Side-chain changes in a nanobody directed at an anti-sigma factor antagonist

A helix-borne tyrosine, surrounded by arginines and leucines, marked the site addressed on the target, an anti-sigma factor antagonist from a Planctomycetaceae bacterium. The binder was a 119-residue nanobody (VHH). All structures and binding changes described here were computational predictions, not observations.

Target sequence: MSNESRITMQNEGDVLILEIQEPRISEGLVIEALSSELEIILQDSKYKKVLLDLHQVELMSSGMLSVLVRLYRELAERNGRFALCGVRPSVQKVFQITRLDQLFRIEPDVIYGISRLNK

Starting nanobody: QVQLVESGGGLVQAGGTLKLSCAASGSISSIVLMAWYRQAPGKQRELVASILLGFLTDYADSVKGRFTISKDNAENTLYLRMNSLKPEDTAVYYCKAVSDDGFDFYQYWGQGTQVTVSS

Structure prediction before any mutation:
């Protein structure tokens, strides 16, 4: 249970696809586990095109926003590209209230997300 | 293009206060992230503080509680208020901006301003 990955990794060309497996990202232990796993994955600076797939995420608290902001900053600092996809209306509303929808590249699904990162 | 001009550095006694400024000009509407970095002699350049979208702040552990990053939108100026200065804060301080055109990130640096903290 405590050793199960909450993130599935796949590569499509030079795009790293990270699918979040947690349907409810609401409290500190889940957020910290996701943050730690993302940090480990992105220790490898070769990943410059990252697509975060949120299609399984039904609920996301504001605490997770800081993790997403750090991921955005990391890709910005390595001159990479970062996009989100599969964002449900409930999560979209959180982005809109905080104006992070103006920052994040949000695409309907993985196919559009990969296309956005390869433009 | 974005131009960044730092000011406000100087010599100050330990325990003192300085306020650094970084005036941004040019294509500033696309700036999403601004930050202060510092480089002491013989050391690598390190992040001091950053501000994303004018409100999401982050600080290095060594400066938490002593330094405050802020941005004045009317003047397009980034600030760093440095309280309780220590000799270890002696460095050249650099302003950084990151712009996001929807596809790529672009990074801009100021020329730096010297801060010297005497014991």
């Amino acid at each position: 249970m405590s050793n199960e990955s909450r993130i599935t990794m796949q590569n499509e060309g030079d795009v790293l696809i990270l699918e979040i497996q947690e349907p409810r990202i609401s409290e500190g232990l889940v957020i910290e586990a996701l943050s730690s796993e993302l940090e480990i994955i992105l220790q490898d600076s070769k990943y410059k095109k990252v697509l975060l797939d949120l299609h399984q995420v039904e609920l996301m608290s504001s605490g997770m926003l800081s993790v997403l902001v750090r991921l955005y900053r990391e890709l910005a600092e390595r001159n990479g590209r970062f996009a989100l996809c599969g964002v449900r209306p409930s999560v979209q509303k959180v982005f809109q209230i905080t104006r992070l929808d103006q920052l994040f590249r949000i695409e309907p699904d993985v196919i559009y997300g990969i296309s956005r990162l390869n433009k | 293009q974005v131009q960044l001009v730092e000011s406000g550095g100087g010599l100050v006694q330990a325990g003192g206060t300085l306020k650094l400024s970084c005036a941004a000009s040019g294509s500033i509407s696309s700036i999403v992230l601004m930050a202060w970095y510092r480089q002491a002699p013989g050391k690598q350049r390190e992040l001091v503080a950053s501000i994303l979208l004018g409100f999401l702040t982050d600080y290095a552990d060594s400066v938490k509680g002593r330094f405050t990053i802020s941005k004045d939108n009317a003047e397009n100026t980034l600030y760093l208020r440095m309280n309780s200065l220590k000799p270890e804060d002696t460095a050249v301080y650099y302003c950084k901006a990151v712009s996001d055109d929807g596809f790529d990130f672009y990074q801009y640096w100021g020329q730096g301003t010297q801060v010297t903290v005497s014991s």

Residues were numbered sequentially along each chain, not by an antibody scheme. Each variant was made from and compared with the working design, the best one up to that point.

1. The binder bearing phenylalanine 105 to leucine, in CDR3, was predicted to bind far worse than the working design. The ring had rested against target Tyr72, Leu75, Ala76 and Gly80, whereas the leucine variant could not be placed reliably. A smaller, branched side chain probably could not cover this broad patch. The phenylalanine stayed.

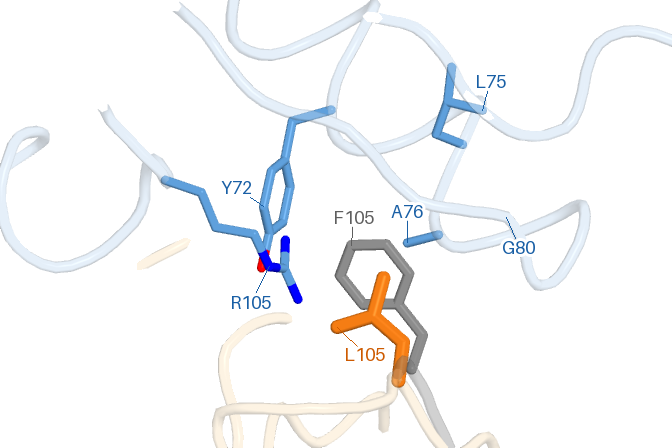
Phenylalanine 105 to leucine, laid onto the earlier pose near target Tyr72, Leu75, Ala76 and Gly80, with the old side chain gray, the new one orange and target residues blue. Dashes in these pictures mark polar contacts in a single prediction; the discussion ignores those that don't recur across predictions.

2. With leucine 52 to phenylalanine in CDR2 and aspartate 100 to tryptophan in CDR3, modelled binding fell far short of the working design. Leu52 had contacted target Val69 and Leu103, while Asp100 had hydrogen-bonded to target Tyr72 and formed a salt bridge with Arg105. No dependable pose emerged, and this variant alone could not apportion the loss. Both changes were dropped.

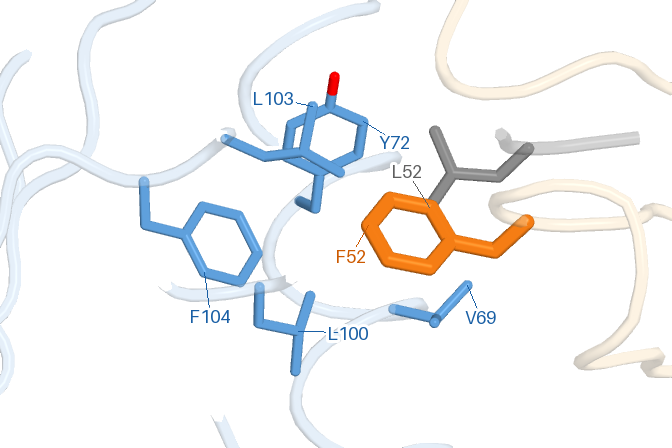
Leucine 52 to phenylalanine, with target Val69, Tyr72, Leu100 and Leu103.

3. For valine 98 to isoleucine, in CDR3, the computation gave tighter binding. Valine had only grazed target Ala76, and isoleucine settled against it. The extra carbon apparently closed a small nonpolar gap, outweighing the loss of a backbone hydrogen bond from binder Gly102 to target Arg105. This variant became the working design.

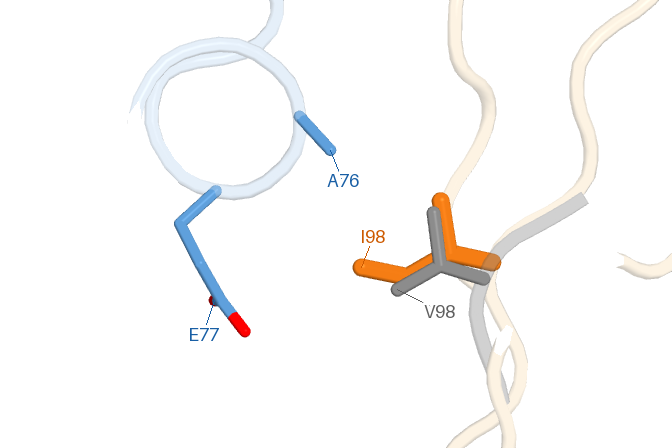
Valine 98 to isoleucine, with target Ala76 and Glu77.

4. Carrying leucine 53 to asparagine in CDR2, the binder roughly matched the working design in predicted binding. Leucine's contact with target Leu103 gave way to a faint one with Arg99, and binder Gly102 regained its bond to target Arg105. These shifts may have offset each other. The change was not kept.

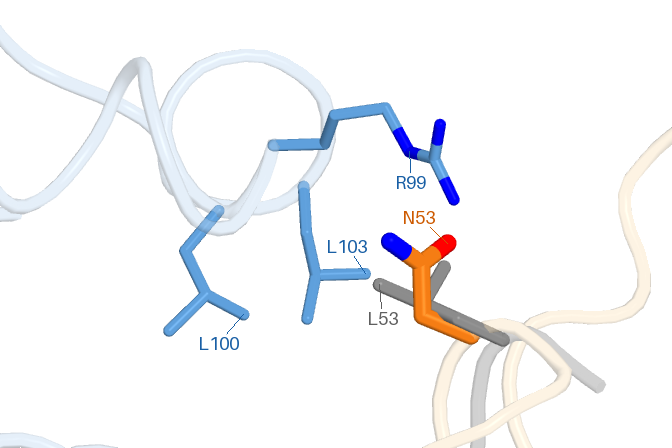
Leucine 53 to asparagine, with target Arg99, Leu100 and Leu103.

5. The binder bearing aspartate 58 to tyrosine, in CDR2, was expected to hold the target less well. Aspartate had formed a salt bridge with target Arg73, and the variant's placement was uncertain. Removing a negative charge beside an arginine was a plausible cause. The aspartate remained.

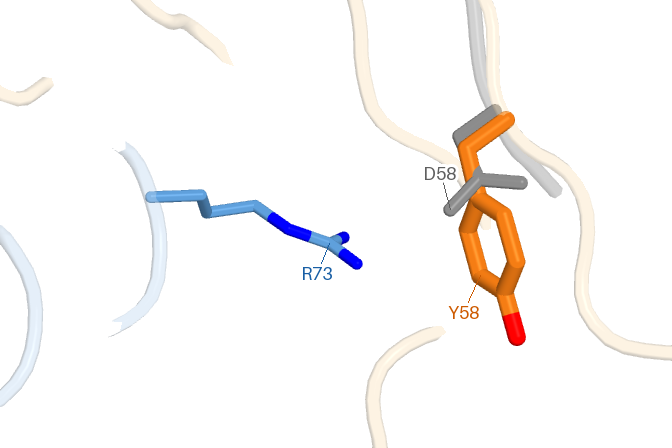
Aspartate 58 to tyrosine, with target Arg73.

6. Predicted binding of the glycine 102 to phenylalanine variant lagged far behind the working design. This CDR3 glycine had hydrogen-bonded through its backbone to target Arg116, and no trustworthy pose was found with the ring. Glycine permits close approach and unusual backbone angles, either of which the loop may have needed. The change was discarded.

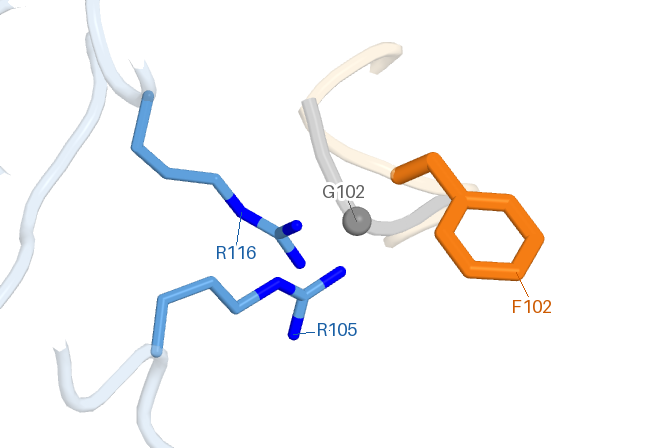
Glycine 102 to phenylalanine, with target Arg105 and Arg116.

7. The computation for aspartate 100 to tryptophan alone gave much weaker binding. The model could not settle on a pose once the carboxylate linking target Tyr72 and Arg105 was gone, presumably because a bulky, neutral indole could not fill that role. This change sufficed to account for the loss in variant 2, leaving the effect of binder Phe52 unknown. Asp100 was retained.

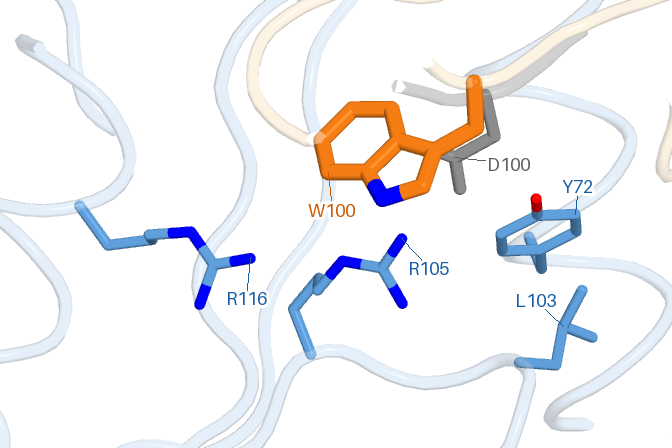
Aspartate 100 to tryptophan, laid onto the earlier pose, with target Tyr72, Leu103, Arg105 and Arg116.

8. Carrying leucine 53 to phenylalanine and, in CDR3, aspartate 101 to serine, the binder was about level with the working design in modelled binding. The pose differed, however, and Phe53 lay against target Ser62, Leu65 and Ser66 instead of Leu103. Asp101 had brushed target Arg105, while serine made no consistent contact. The tie therefore said little about either change in the original pose, and neither was adopted.

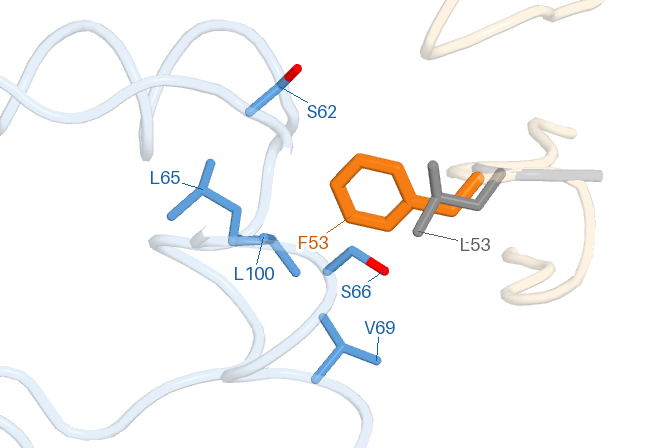
Leucine 53 to phenylalanine, with the old binder laid onto the new pose beside target Ser62, Leu65, Ser66 and Val69.

9. The binder bearing glycine 102 to tyrosine was predicted to attach far more weakly. As with phenylalanine, a pose with a backbone bond to target Arg116 gave way to no reliable placement. The hydroxyl offered no rescue, suggesting a problem of bulk or loop shape more than polarity. The glycine stayed.

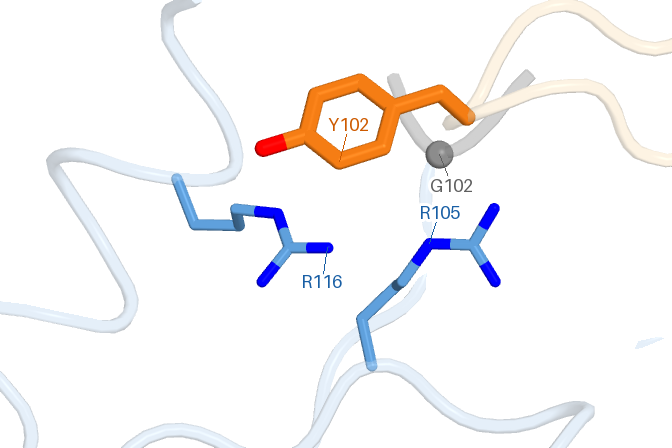
Glycine 102 to tyrosine, with target Arg105 and Arg116.

10. Modelled binding of the leucine 56 to methionine variant roughly paralleled the working design. This CDR2 leucine had leaned on target Val69, whereas methionine only skimmed Val69 and Leu100. The looser fit cost little, implying a minor contact. The change was not carried forward.

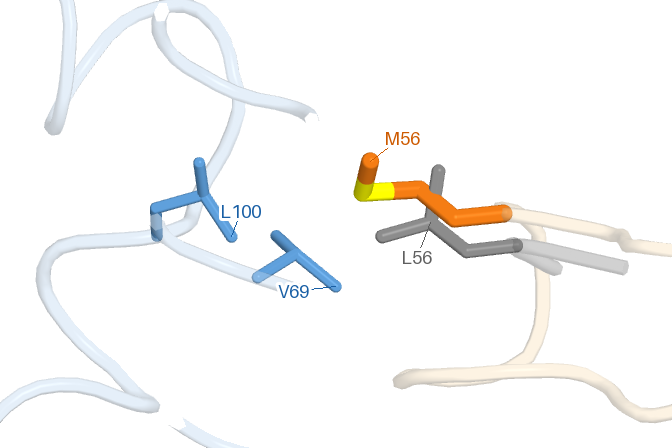
Leucine 56 to methionine, with target Val69 and Leu100.

11. For aspartate 58 to valine, the computed result was weaker binding. The salt bridge with target Arg73 dwindled to a marginal touch, although the backbone of binder Leu56 gained a hydrogen bond to that arginine. With both a large and a small neutral replacement faring worse, the charge seemed to be what mattered. Asp58 was kept.

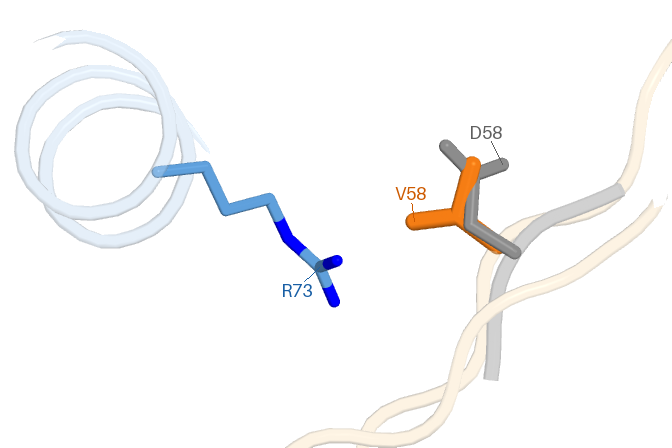
Aspartate 58 to valine, with target Arg73.

12. Carrying valine 32 to serine in CDR1, the binder far outperformed the working design in predicted binding. Serine preserved valine's contacts with target Tyr72 and Leu103 and added a hydrogen bond to Tyr72. Binder Phe55, Leu56 and Asp58 also gained contacts with target Thr98, Leu100 and Arg70, respectively. A small hydroxyl side chain probably both satisfied the tyrosine and let CDR2 sit closer. This became the working design.

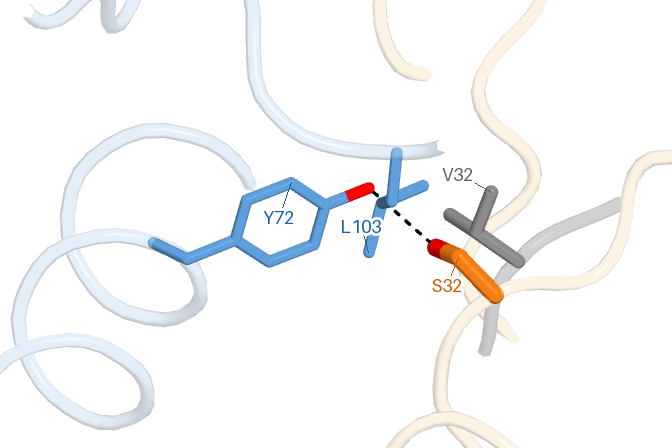
Valine 32 to serine, with target Tyr72 and Leu103.

13. The binder bearing leucine 33 to glutamate in CDR1 and leucine 56 to threonine was expected to bind far worse. Glu33 formed a salt bridge with target Arg73, against which leucine had rested, but Thr56 no longer held target Val69 or Leu100. Binder Phe55 reached target Arg99, while binder Ser32 lost its packing against target Tyr72 and Leu103, and binder Leu52 its contact with Tyr72. The new ion pair apparently could not repay the lost packing. Neither change could be blamed individually, and both were dropped.

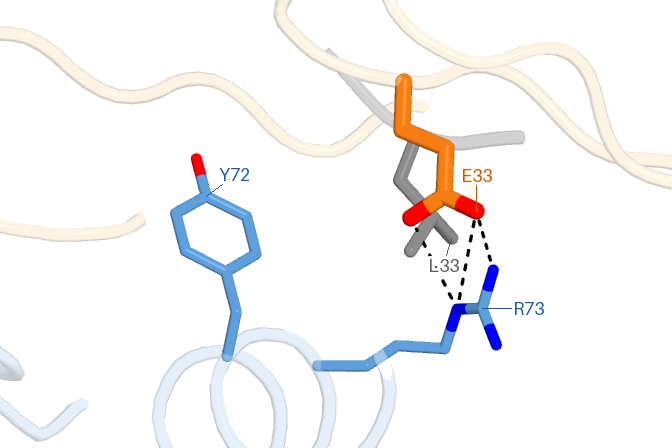
Leucine 33 to glutamate, with target Tyr72 and Arg73.

14. With serine 50 to arginine in CDR2 and aspartate 100 to proline, computed binding trailed the working design by a wide margin. Ser50 had hydrogen-bonded to target Arg73, and Asp100 had engaged target Tyr72, Leu103 and Arg105. The variant lacked a credible pose. Arginine might have repelled Arg73, and proline removed the carboxylate while constraining the loop, but these effects were not separated. Neither change was kept.

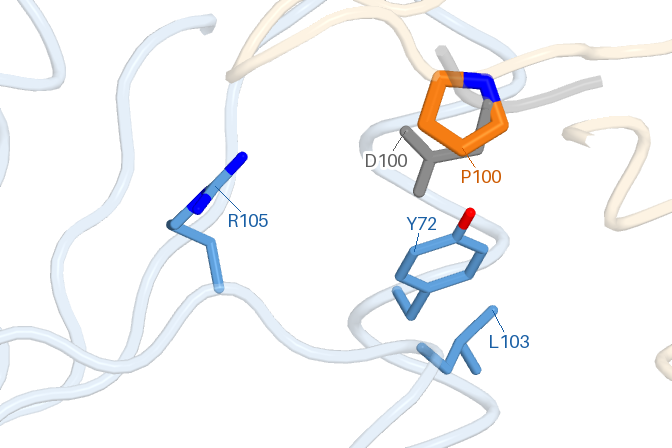
Aspartate 100 to proline, with target Tyr72, Leu103 and Arg105.

15. The computation for glutamine 107 to serine, in CDR3, gave much weaker binding. Glutamine had hydrogen-bonded to target Asn79 and the backbone of Ala76 and Glu77, also lying against Glu77. Serine scarcely reached Ala76 and was probably too short to replace the amide. Binder Leu47 gained contact with target Arg73, while binder Asp100 parted from target Leu103. The change was rejected.

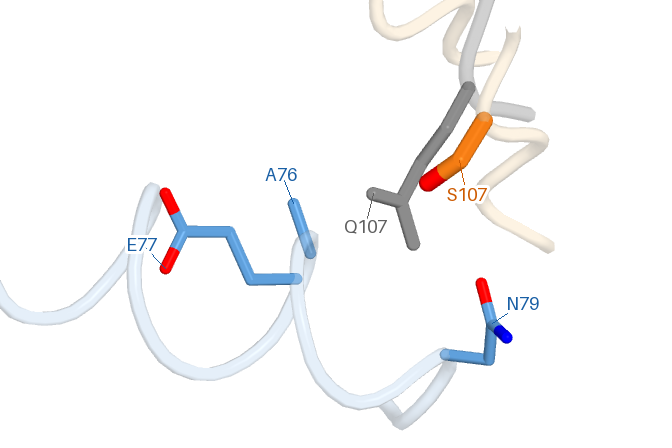
Glutamine 107 to serine, with target Ala76, Glu77 and Asn79.

16. Carrying leucine 53 to tyrosine, the binder underperformed the working design in predicted binding. Leucine had nestled against target Leu100 and Leu103, whereas tyrosine lay along Arg99 and hydrogen-bonded to its backbone. Binder Asp100 also lost touch with target Leu103. The new bond seemingly did not compensate, although the earlier tie with asparagine cautioned against treating the leucine as essential. Leu53 remained.

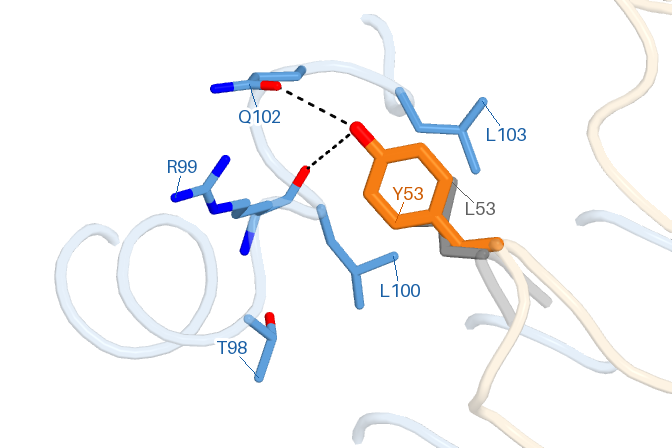
Leucine 53 to tyrosine, with target Arg99, Leu100 and Leu103.

17. The binder bearing leucine 52 to tyrosine and glutamine 107 to asparagine was predicted to grip the target better. Leu52 had touched target Val69, Tyr72 and Leu103. Tyrosine lay against Val69, Tyr72 and Arg73, and hydrogen-bonded to Arg73 and the Val69 backbone. Asn107 kept the bonds to target Asn79 and the Ala76 backbone but gave up Glu77. Binder Leu47, Leu53 and Phe55 gained contacts with target Arg73, Gln102 and Arg99, respectively. Lost were the salt bridge from binder Asp58 to target Arg73 and the contacts of binder Ser32 and Phe55 with target Leu103 and Thr98. A ring with a hydroxyl plausibly suited this partly polar helix face, but neither change was tested alone. Both entered the working design.

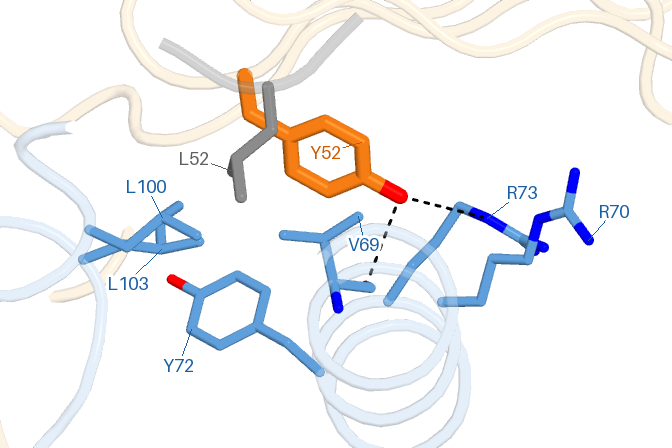
Leucine 52 to tyrosine, with target Val69, Tyr72, Arg73 and Leu103.

18. Modelled binding of the leucine 56 to valine variant was about equal to the working design. Leucine had contacted target Val69, and the shorter valine only brushed Thr98 and Leu100. As with methionine, the position appeared tolerant of another nonpolar side chain. The leucine was retained.

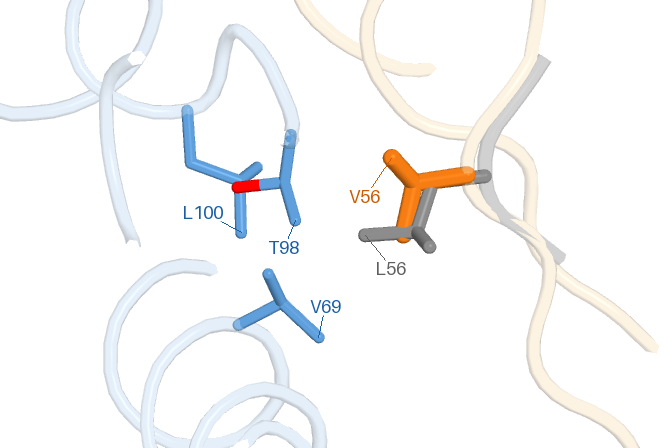
Leucine 56 to valine, with target Val69, Thr98 and Leu100.

The best design overall was variant 17, which combined valine 32 to serine, leucine 52 to tyrosine, valine 98 to isoleucine and glutamine 107 to asparagine. It was predicted to bind far better than the starting nanobody, with a confidently modelled interface.

Final nanobody: QVQLVESGGGLVQAGGTLKLSCAASGSISSISLMAWYRQAPGKQRELVASIYLGFLTDYADSVKGRFTISKDNAENTLYLRMNSLKPEDTAVYYCKAISDDGFDFYNYWGQGTQVTVSS

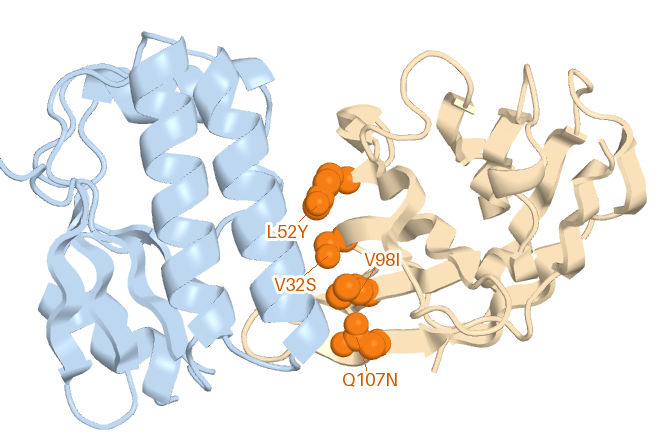
The whole final complex, with the target pale blue, the binder pale orange and side chains differing from the start as orange spheres.

Overall, the predictions favored a binder that surrounded target Tyr72 with both hydrogen bonds and nonpolar surface. On the binder, this meant a small hydroxyl side chain at position 32, an aspartate at 100 that also reached target Arg105, and an aromatic ring at 105 spanning target Tyr72 to Gly80. Isoleucine at binder position 98 filled the space by target Ala76, and glycine at 102 brought the backbone to target Arg105 and Arg116. An amide at binder position 107 served target Ala76 and Asn79, while tyrosine at 52, supported only together with Asn107, covered target Val69 to Arg73. A negative charge was preferred at binder position 58, which finally paired with target Arg70. Binder positions 53 and 56 were more forgiving.

The predictions argued against aromatic bulk at binder positions 100 and 102, leucine at 105, serine at 107 and neutral replacements at 58. They also disfavored gaining a polar contact at the expense of existing packing, as with tyrosine at 53 or the pairing of glutamate at 33 with threonine at 56.